User: The target is a polymerase beta nucleotidyltransferase domain-containing protein from Saganbacteria: MVNPASEKILSDVKVIVLRVILNYLPQKNVFIFLFGSQVSKEEFSASDIDVGLLCDDKVDNSILVKIKDEIAEKVRTLRHIDLIDFNTVNDKLFLESALRRIIIWHETPKSKIYLDNLKKRLGV

The starting nanobody is: QVQLQESGGGLVQAGGSLRLSCAASGTTSSFSIMGWYRQAPGKERELVASINILDIPNYADSVKGRFTISRDNAKNTVYLQMNSLKPEDTAVYYCAVALGFRGYGVDAYDYWGQGTQVTVSS

Folding the sequences together gives this model.
């Protein structure tokens, strides 16, 4: 059973994270999703909040740092929030495991292209 | 709201084939998981197959090698190709979809179709 207090925290984090990311990426052509332990049935209260993003190409590192810093400033939770640009990840086992079960937070029609490119990298 | 419409069920002889389709309407959102469940009279609803956002399938042991799940993301449609059908495959087949995948089993799915009957005669 999912803890109602944990769902409230996750919902609040989602609003802030989406607002920050979409402010820095104004064309909004980004796929944003929750992955990792927060998607599983495991205990949510001690788990990191793992957020993935996927665009046409790698997000400029200076922009990604600004996004991470603003999320850390605005989000008031004891849980660590990881933000990972999936275009920077080359470990196929990690990619397959992380993307096996996700919760989509934001998508556009171009998200299908980004996912197709990632599937090609995985050989699926 | 999201509506799921199954089609392709019917009566078929053992060893035969059917192809089920399930079209989702009422949303432009992608589904993180789409799946097929079945329920025979007096039994609990059980997983047949599911498919994730990477098009990686998961099958019940009883159908592996006989059934194939696939999806067409442009049409928000999931398919189940059922080959080498057996009388024990007789059930109502339900399409299910999730915008997120939290929890497990039937509780992981946000929307369900009304079901389509599959009857396999011996």
């Amino acid at each position: 059973m999912v803890n109602p207090a944990s769902e409230k925290i996750l919902s609040d984090v989602k609003v802030i994270v989406l607002r920050v990311i979409l402010n820095y990426l104004p064309q909004k052509n980004v796929f944003i999703f929750l992955f990792g332990s927060q998607v599983s049935k495991e205990e949510f209260s001690a788990s990191d909040i793992d957020v993935g993003l996927l665009c046409d190409d790698k997000v400029d590192n200076s922009i990604l740092v600004k996004i991470k810093d603003e999320i850390a400033e605005k989000v008031r939770t004891l849980r660590h929030i990881d933000l990972i640009d999936f275009n920077t990840v080359n470990d196929k086992l990690f990619l397959e495991s992380a993307l096996r079960r996700i919760i989509i937070w934001h998508e556009t029609p171009k998200s299908k292209i980004y996912l197709d490119n990632l599937k090609k990298r995985l050989g699926v | 709201q999201v509506q799921l419409q199954e089609s392709g069920g019917g009566l078929v002889q053992a060893g035969g084939s059917l192809r089920l389709s399930c079209a989702a309407s009422g949303t432009t959102s992608s589904f993180s998981i789409m799946g097929w469940y079945r329920q025979a009279p007096g039994k609990e609803r059980e997983l047949v197959a599911s498919i994730n956002i990477l098009d990686i399938p998961n099958y019940a042991d009883s159908v592996k090698g006989r059934f194939t799940i696939s999806r067409d993301n442009a049409k928000n449609t999931v398919y189940l190709q059922m080959n080498s059908l057996k009388p024990e495959d007789t059930a109502v087949y339900y399409c299910a979809v999730a915008l997120g995948f939290r929890g497990y089993g039937v509780d992981a799915y946000d929307y369900w179709g009304q079901g389509t009957q599959v009857t396999v005669s011996s």

Where is the site?

Advisor: It spans the target's helical residues E7, V39, L99, R100, L115 and K119, strand residue I103, and loop residues R101, I102 and E107. Numbering is sequential along each chain. Every structure and outcome here is computed, not measured.

User: The first candidate carries I53Y and L54E in CDR2. How does it fare?

Advisor: I53 rests against the target's I102 and L115, and L54 against its L99 and K119. Predicted affinity is far lower, with no reliable pose. Added bulk or charge may suit this greasy patch poorly.

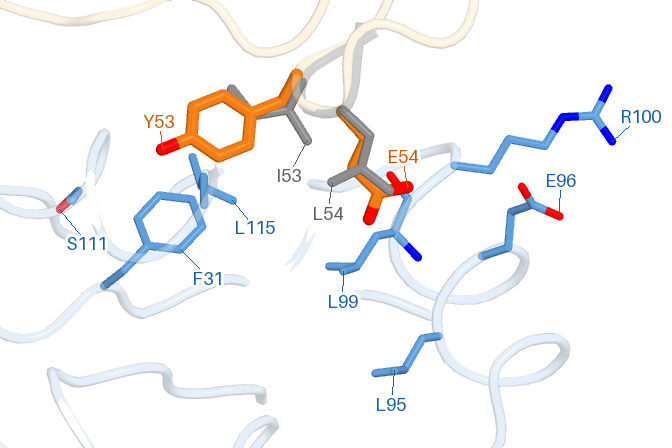
I53Y and L54E on the parent's pose near L99 and L115, with old side chains gray, new ones orange and target residues blue. The close-ups each come from a single predicted structure, whose polar contacts are dashed; the discussion ignores those that don't recur across predictions.

User: What about I33S with G100P?

Advisor: I33 in CDR1 has no steady contact, and G100 in CDR3 grazes the target's I102 and I103. The pair is expected to hurt. Placement becomes uncertain, perhaps because proline constrains CDR3.

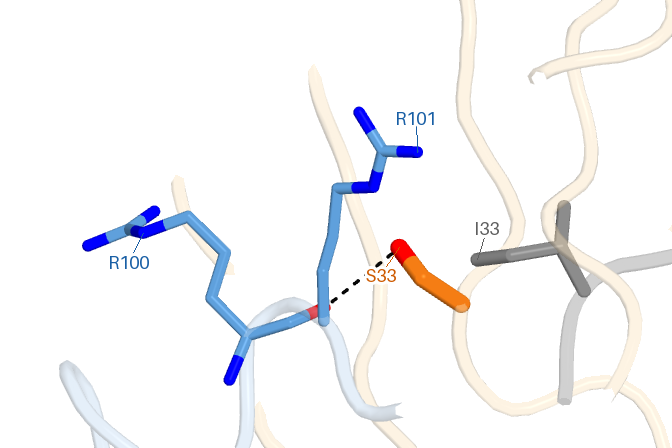
I33S beside the target's R100 and R101.

User: And S29I alone?

Advisor: S29 in CDR1 only brushes the target's E107. The modelled interaction gets much weaker. No convincing pose emerges, and so faint a contact doesn't explain why.

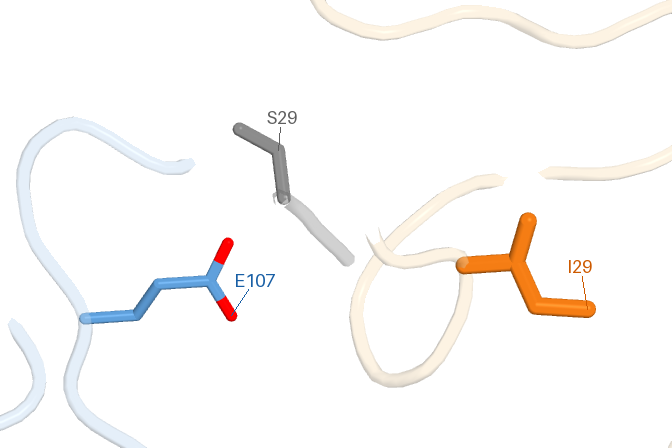
S29I on the parent's pose, near the target's E107.

User: Suppose we combine I33E and L54V.

Advisor: I33 lacks a steady partner, while L54 meets the target's L99 and K119. Predicted affinity is higher, making this the parent. E33 forms a salt bridge with the target's R100, and V54 adds L115 and L122 to its contacts, though the binder's Y104 leaves K41. Charge pairing, snugger packing or both could be responsible.

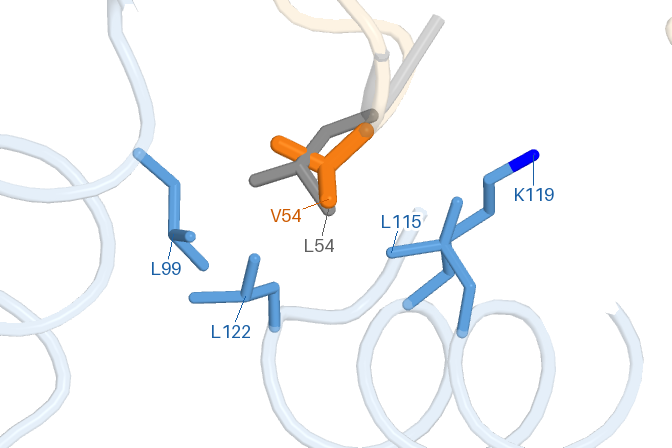
L54V among the target's L99, L115, K119 and L122.

User: What do S30G, Y104R and D107Q do?

Advisor: S30 hydrogen-bonds to the target's E107 through backbone and side chain. In CDR3, Y104 lies against the target's S40, bonding to its backbone, and D107 has no regular partner. This candidate underperforms badly in silico and has no dependable pose. Losing the serine hydroxyl may contribute.

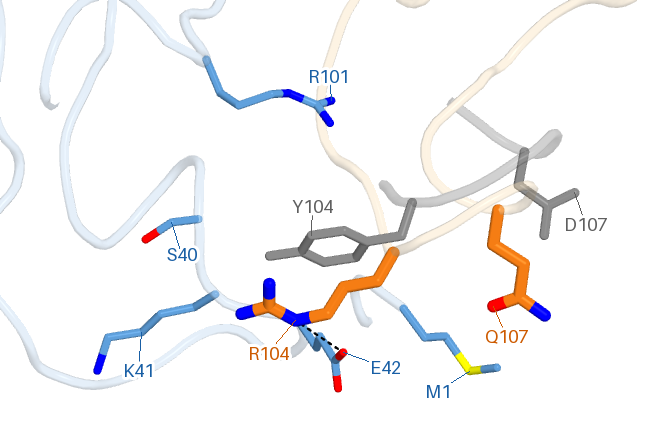
Y104R and D107Q near the target's S40, K41, E42 and R101.

User: How about N52P and F101L?

Advisor: N52 in CDR2 hydrogen-bonds to the backbone of the target's L99 and R100, while F101 skims its R101 and I103. The substitutions are expected to reduce affinity sharply. The pose is unresolved, plausibly because proline cannot donate those bonds.

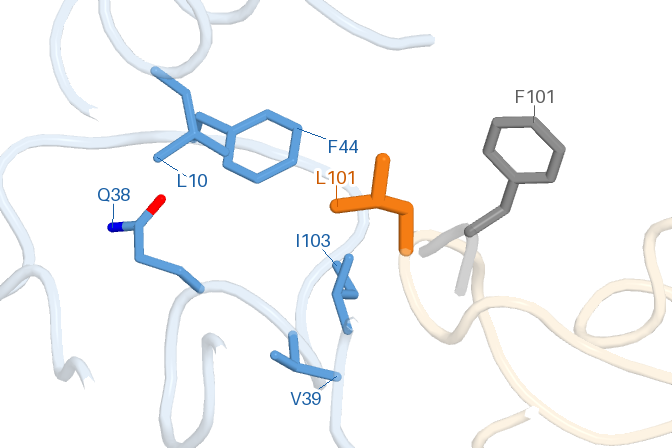
F101L near the target's V39, F44 and I103.

User: And N58Q, V106Q and D107Y together?

Advisor: N58 in CDR2 grazes the target's R100, and the two CDR3 residues touch nothing consistently. The modelled interaction gets stronger, so all three carry forward. The contacts don't explain it: those positions stay peripheral, and the binder's R71 even nears the like-charged target K119.

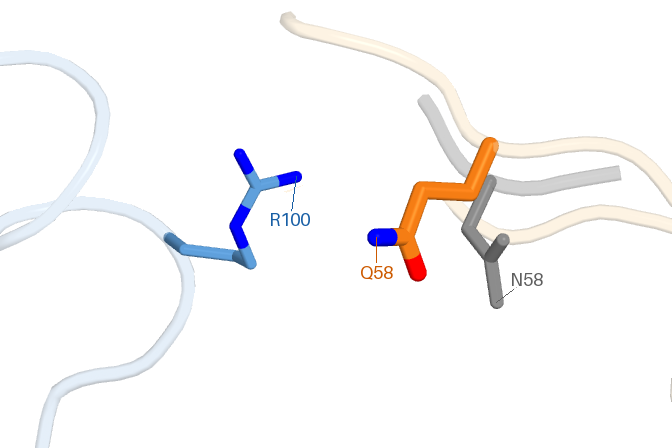
N58Q beside the target's R100.

User: What happens with T28Y, D55E and G100E?

Advisor: T28 in CDR1 makes a backbone hydrogen bond to the target's K112, D55 in CDR2 salt-bridges its K119, and G100 brushes its I103. Predicted affinity is much lower, without a trustworthy pose. D55E keeps its charge, so side-chain length or the other substitutions may be responsible.

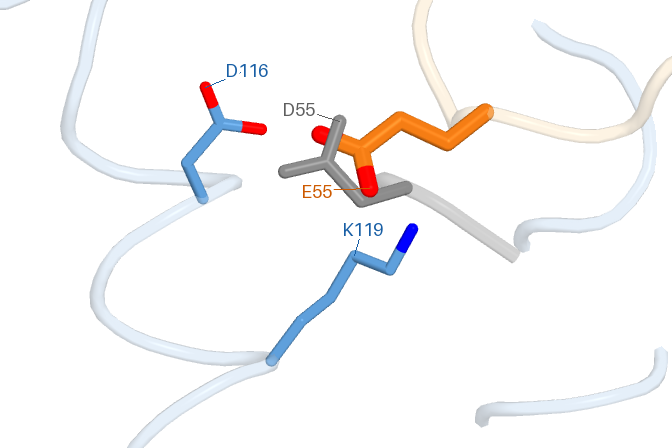
D55E near the target's D116 and K119.

User: What does E33K do?

Advisor: In this parent, E33 lightly touches the target's R100 and R101. The charge reversal is expected to hurt greatly. No firm pose remains, probably because the arginines repel lysine.

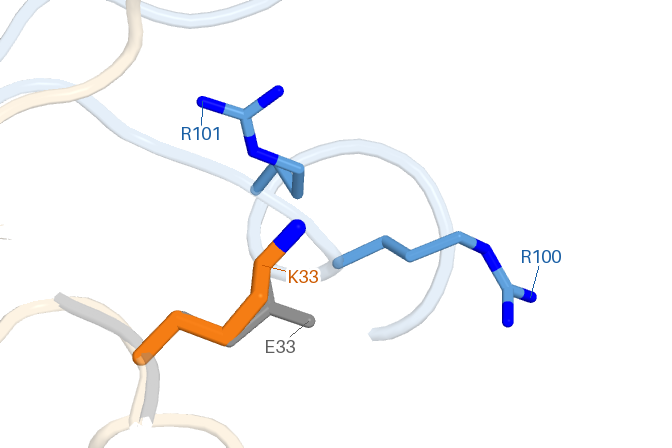
E33K on the parent's pose, near the target's R100 and R101.

User: And S32R?

Advisor: S32 in CDR1 sits against the target's I102 and hydrogen-bonds to its backbone. The modelled interaction gets far weaker, and the binder's placement is unclear. Arginine is probably too large for such a close approach.

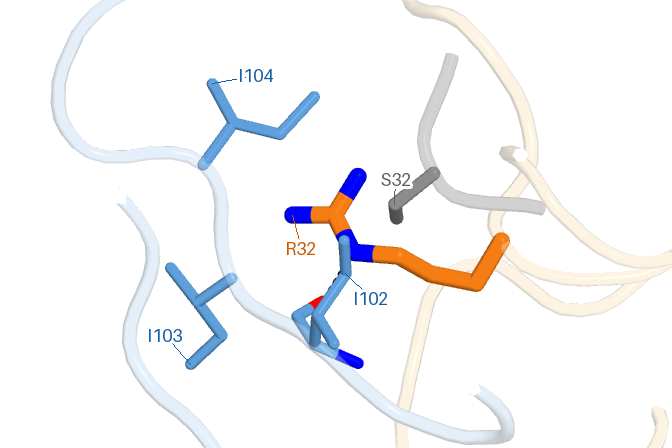
S32R by the target's I102, I103 and I104.

User: How does A108W compare?

Advisor: A108 in CDR3 scarcely reaches the target's R101. The candidate outperforms the parent in silico and replaces it. W108 lies against the target's V39, R101 and I103, and the binder's R71 no longer sits near K119. The broad ring likely covers surface that alanine leaves open.

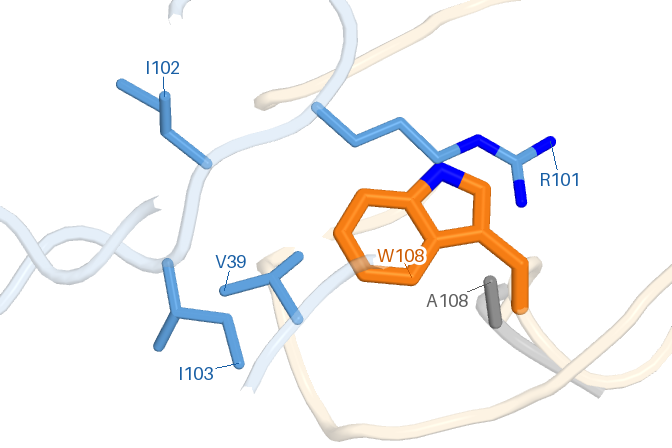
A108W with the target's V39, R101, I102 and I103.

User: What about S29Y, G100N and Y104F?

Advisor: S29 grazes the target's E107, G100 grazes its I103, and Y104 now rests on its E42. Together they are expected to reduce affinity substantially. Y29 and N100 make only faint contacts, while F104 meets the target's V2 and F44 instead. Giving up glycine may strain CDR3, though nothing isolates that.

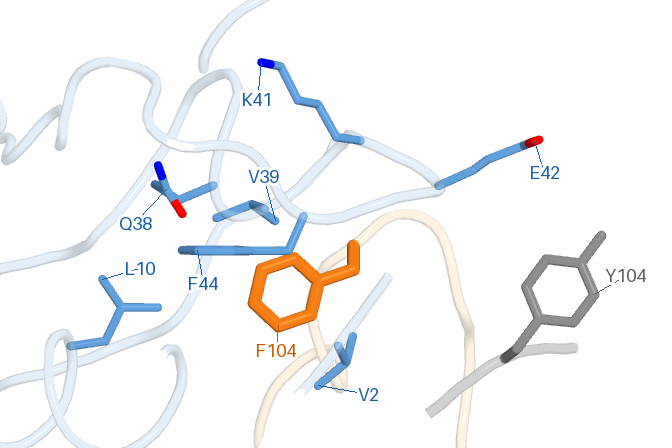
Y104F near the target's V2, E42 and F44, with the parent overlaid on the new pose.

User: And I53F, D55Y and I56K in CDR2?

Advisor: I53 contacts the target's I102 and L115, D55 pairs with its K119, and I56 leans on its E96. Predicted affinity is far lower, and no pose is credible. Removing the salt bridge or crowding position 53 could each contribute.

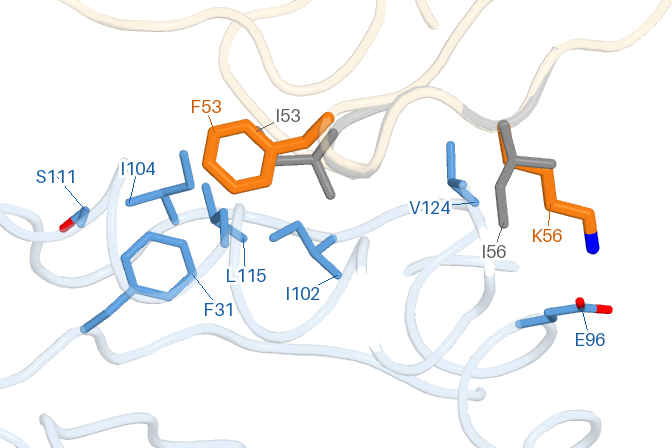
I53F and I56K on the parent's pose, near the target's E96, I102 and L115.

User: Does S32Q with G100R change things?

Advisor: S32 bonds to the backbone of the target's I102, and G100 skims its I103. The modelled interaction gets much weaker. The pose shifts: Q32 loses that bond, R100 finds no steady partner, E33 loses a salt bridge to the target's R101, and V54 trades K119 and L122 for L115. The larger side chains probably displace the binder.

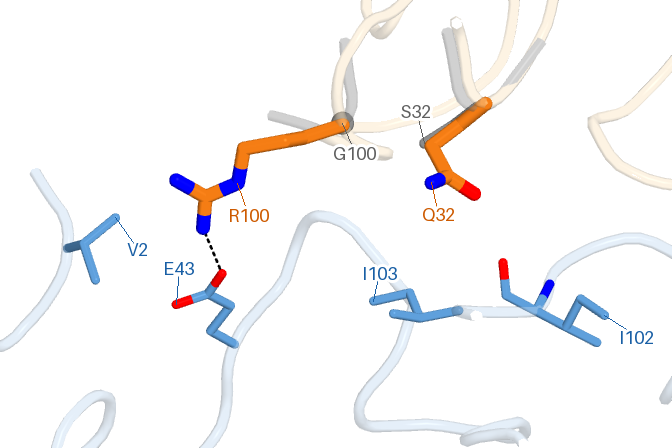
S32Q and G100R near the target's E43, I102 and I103, with the parent overlaid on the new pose.

User: What of V54L, Q58N and Y104P?

Advisor: V54 nestles against the target's L99, K119 and L122, Q58 brushes its R100, and Y104 meets its E42. This set underperforms in silico. L54 keeps the same partners, but N58 loses touch, P104 hardly reaches E42, and N52 loses its bond to L99. Several small losses may add up.

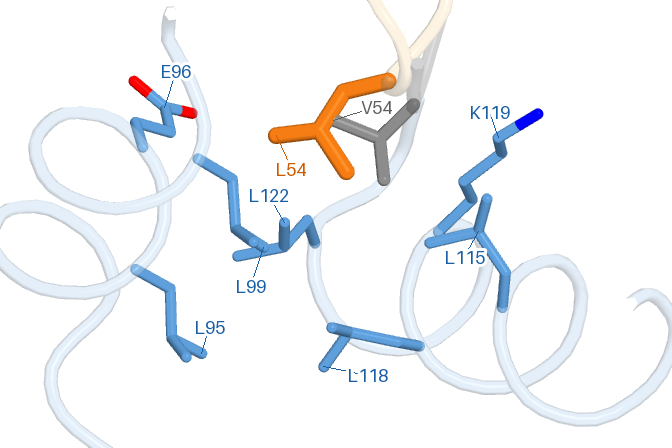
V54L among the target's L99, K119 and L122.

User: And W108V?

Advisor: W108 covers the target's V39, R101 and I103. Valine is expected to hurt severely. It only grazes R101, the pose moves, the binder's R102 loses Q38 and I103, and Y104 loses E42. The ring apparently supports the rest of CDR3 too.

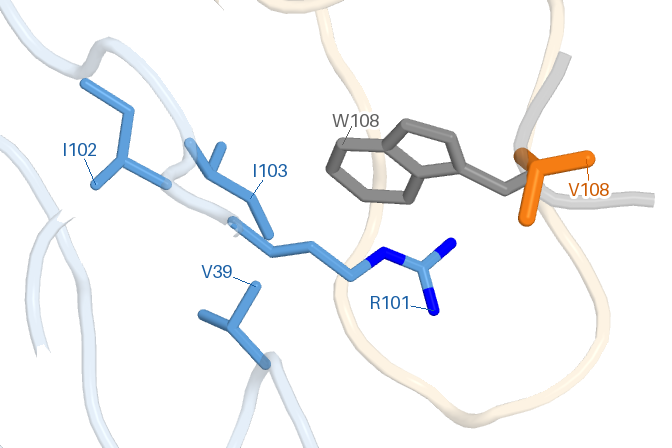
W108V with the target's V39, R101, I102 and I103.

User: Which design comes out best overall?

Advisor: The one carrying I33E, L54V, N58Q, V106Q, D107Y and A108W, whose predicted affinity is far higher than the start's, with a confidently modelled interface: QVQLQESGGGLVQAGGSLRLSCAASGTTSSFSEMGWYRQAPGKERELVASINIVDIPQYADSVKGRFTISRDNAKNTVYLQMNSLKPEDTAVYYCAVALGFRGYGQYWYDYWGQGTQVTVSS

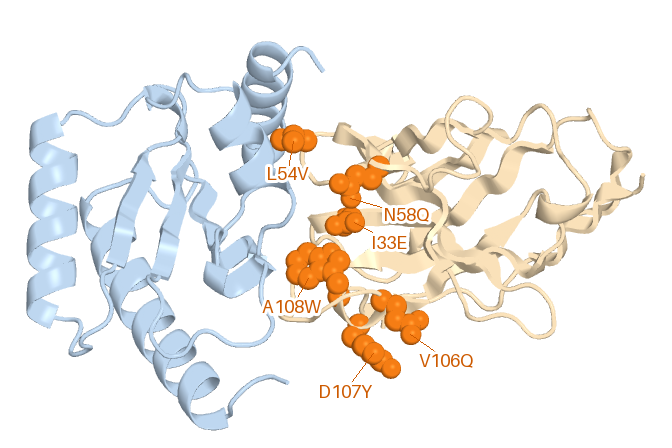
The final complex, with the target pale blue, the binder pale orange and substituted side chains as orange spheres.

User: So what does this target want from a binder?

Advisor: In CDR1, the predictions favor small polar S30 and S32, bonding to the target's E107 and I102 backbone, and an acid at 33 facing its R100 and R101. In CDR2, they favor N52 for backbone hydrogen bonds, aliphatic residues at 53 and 54 against the target's L99, I102, L115 and L122, and D55 opposite its K119. In CDR3, they favor a large aromatic at 108 over the target's V39, R101 and I103. The binder's R102 salt-bridges E7 but is never varied.

They disfavor isoleucine at 29, bulk at 32, lysine at 33 and a small side chain at 108. Aromatics at 53 and replacements for G100 also fare poorly, though only ever alongside other substitutions.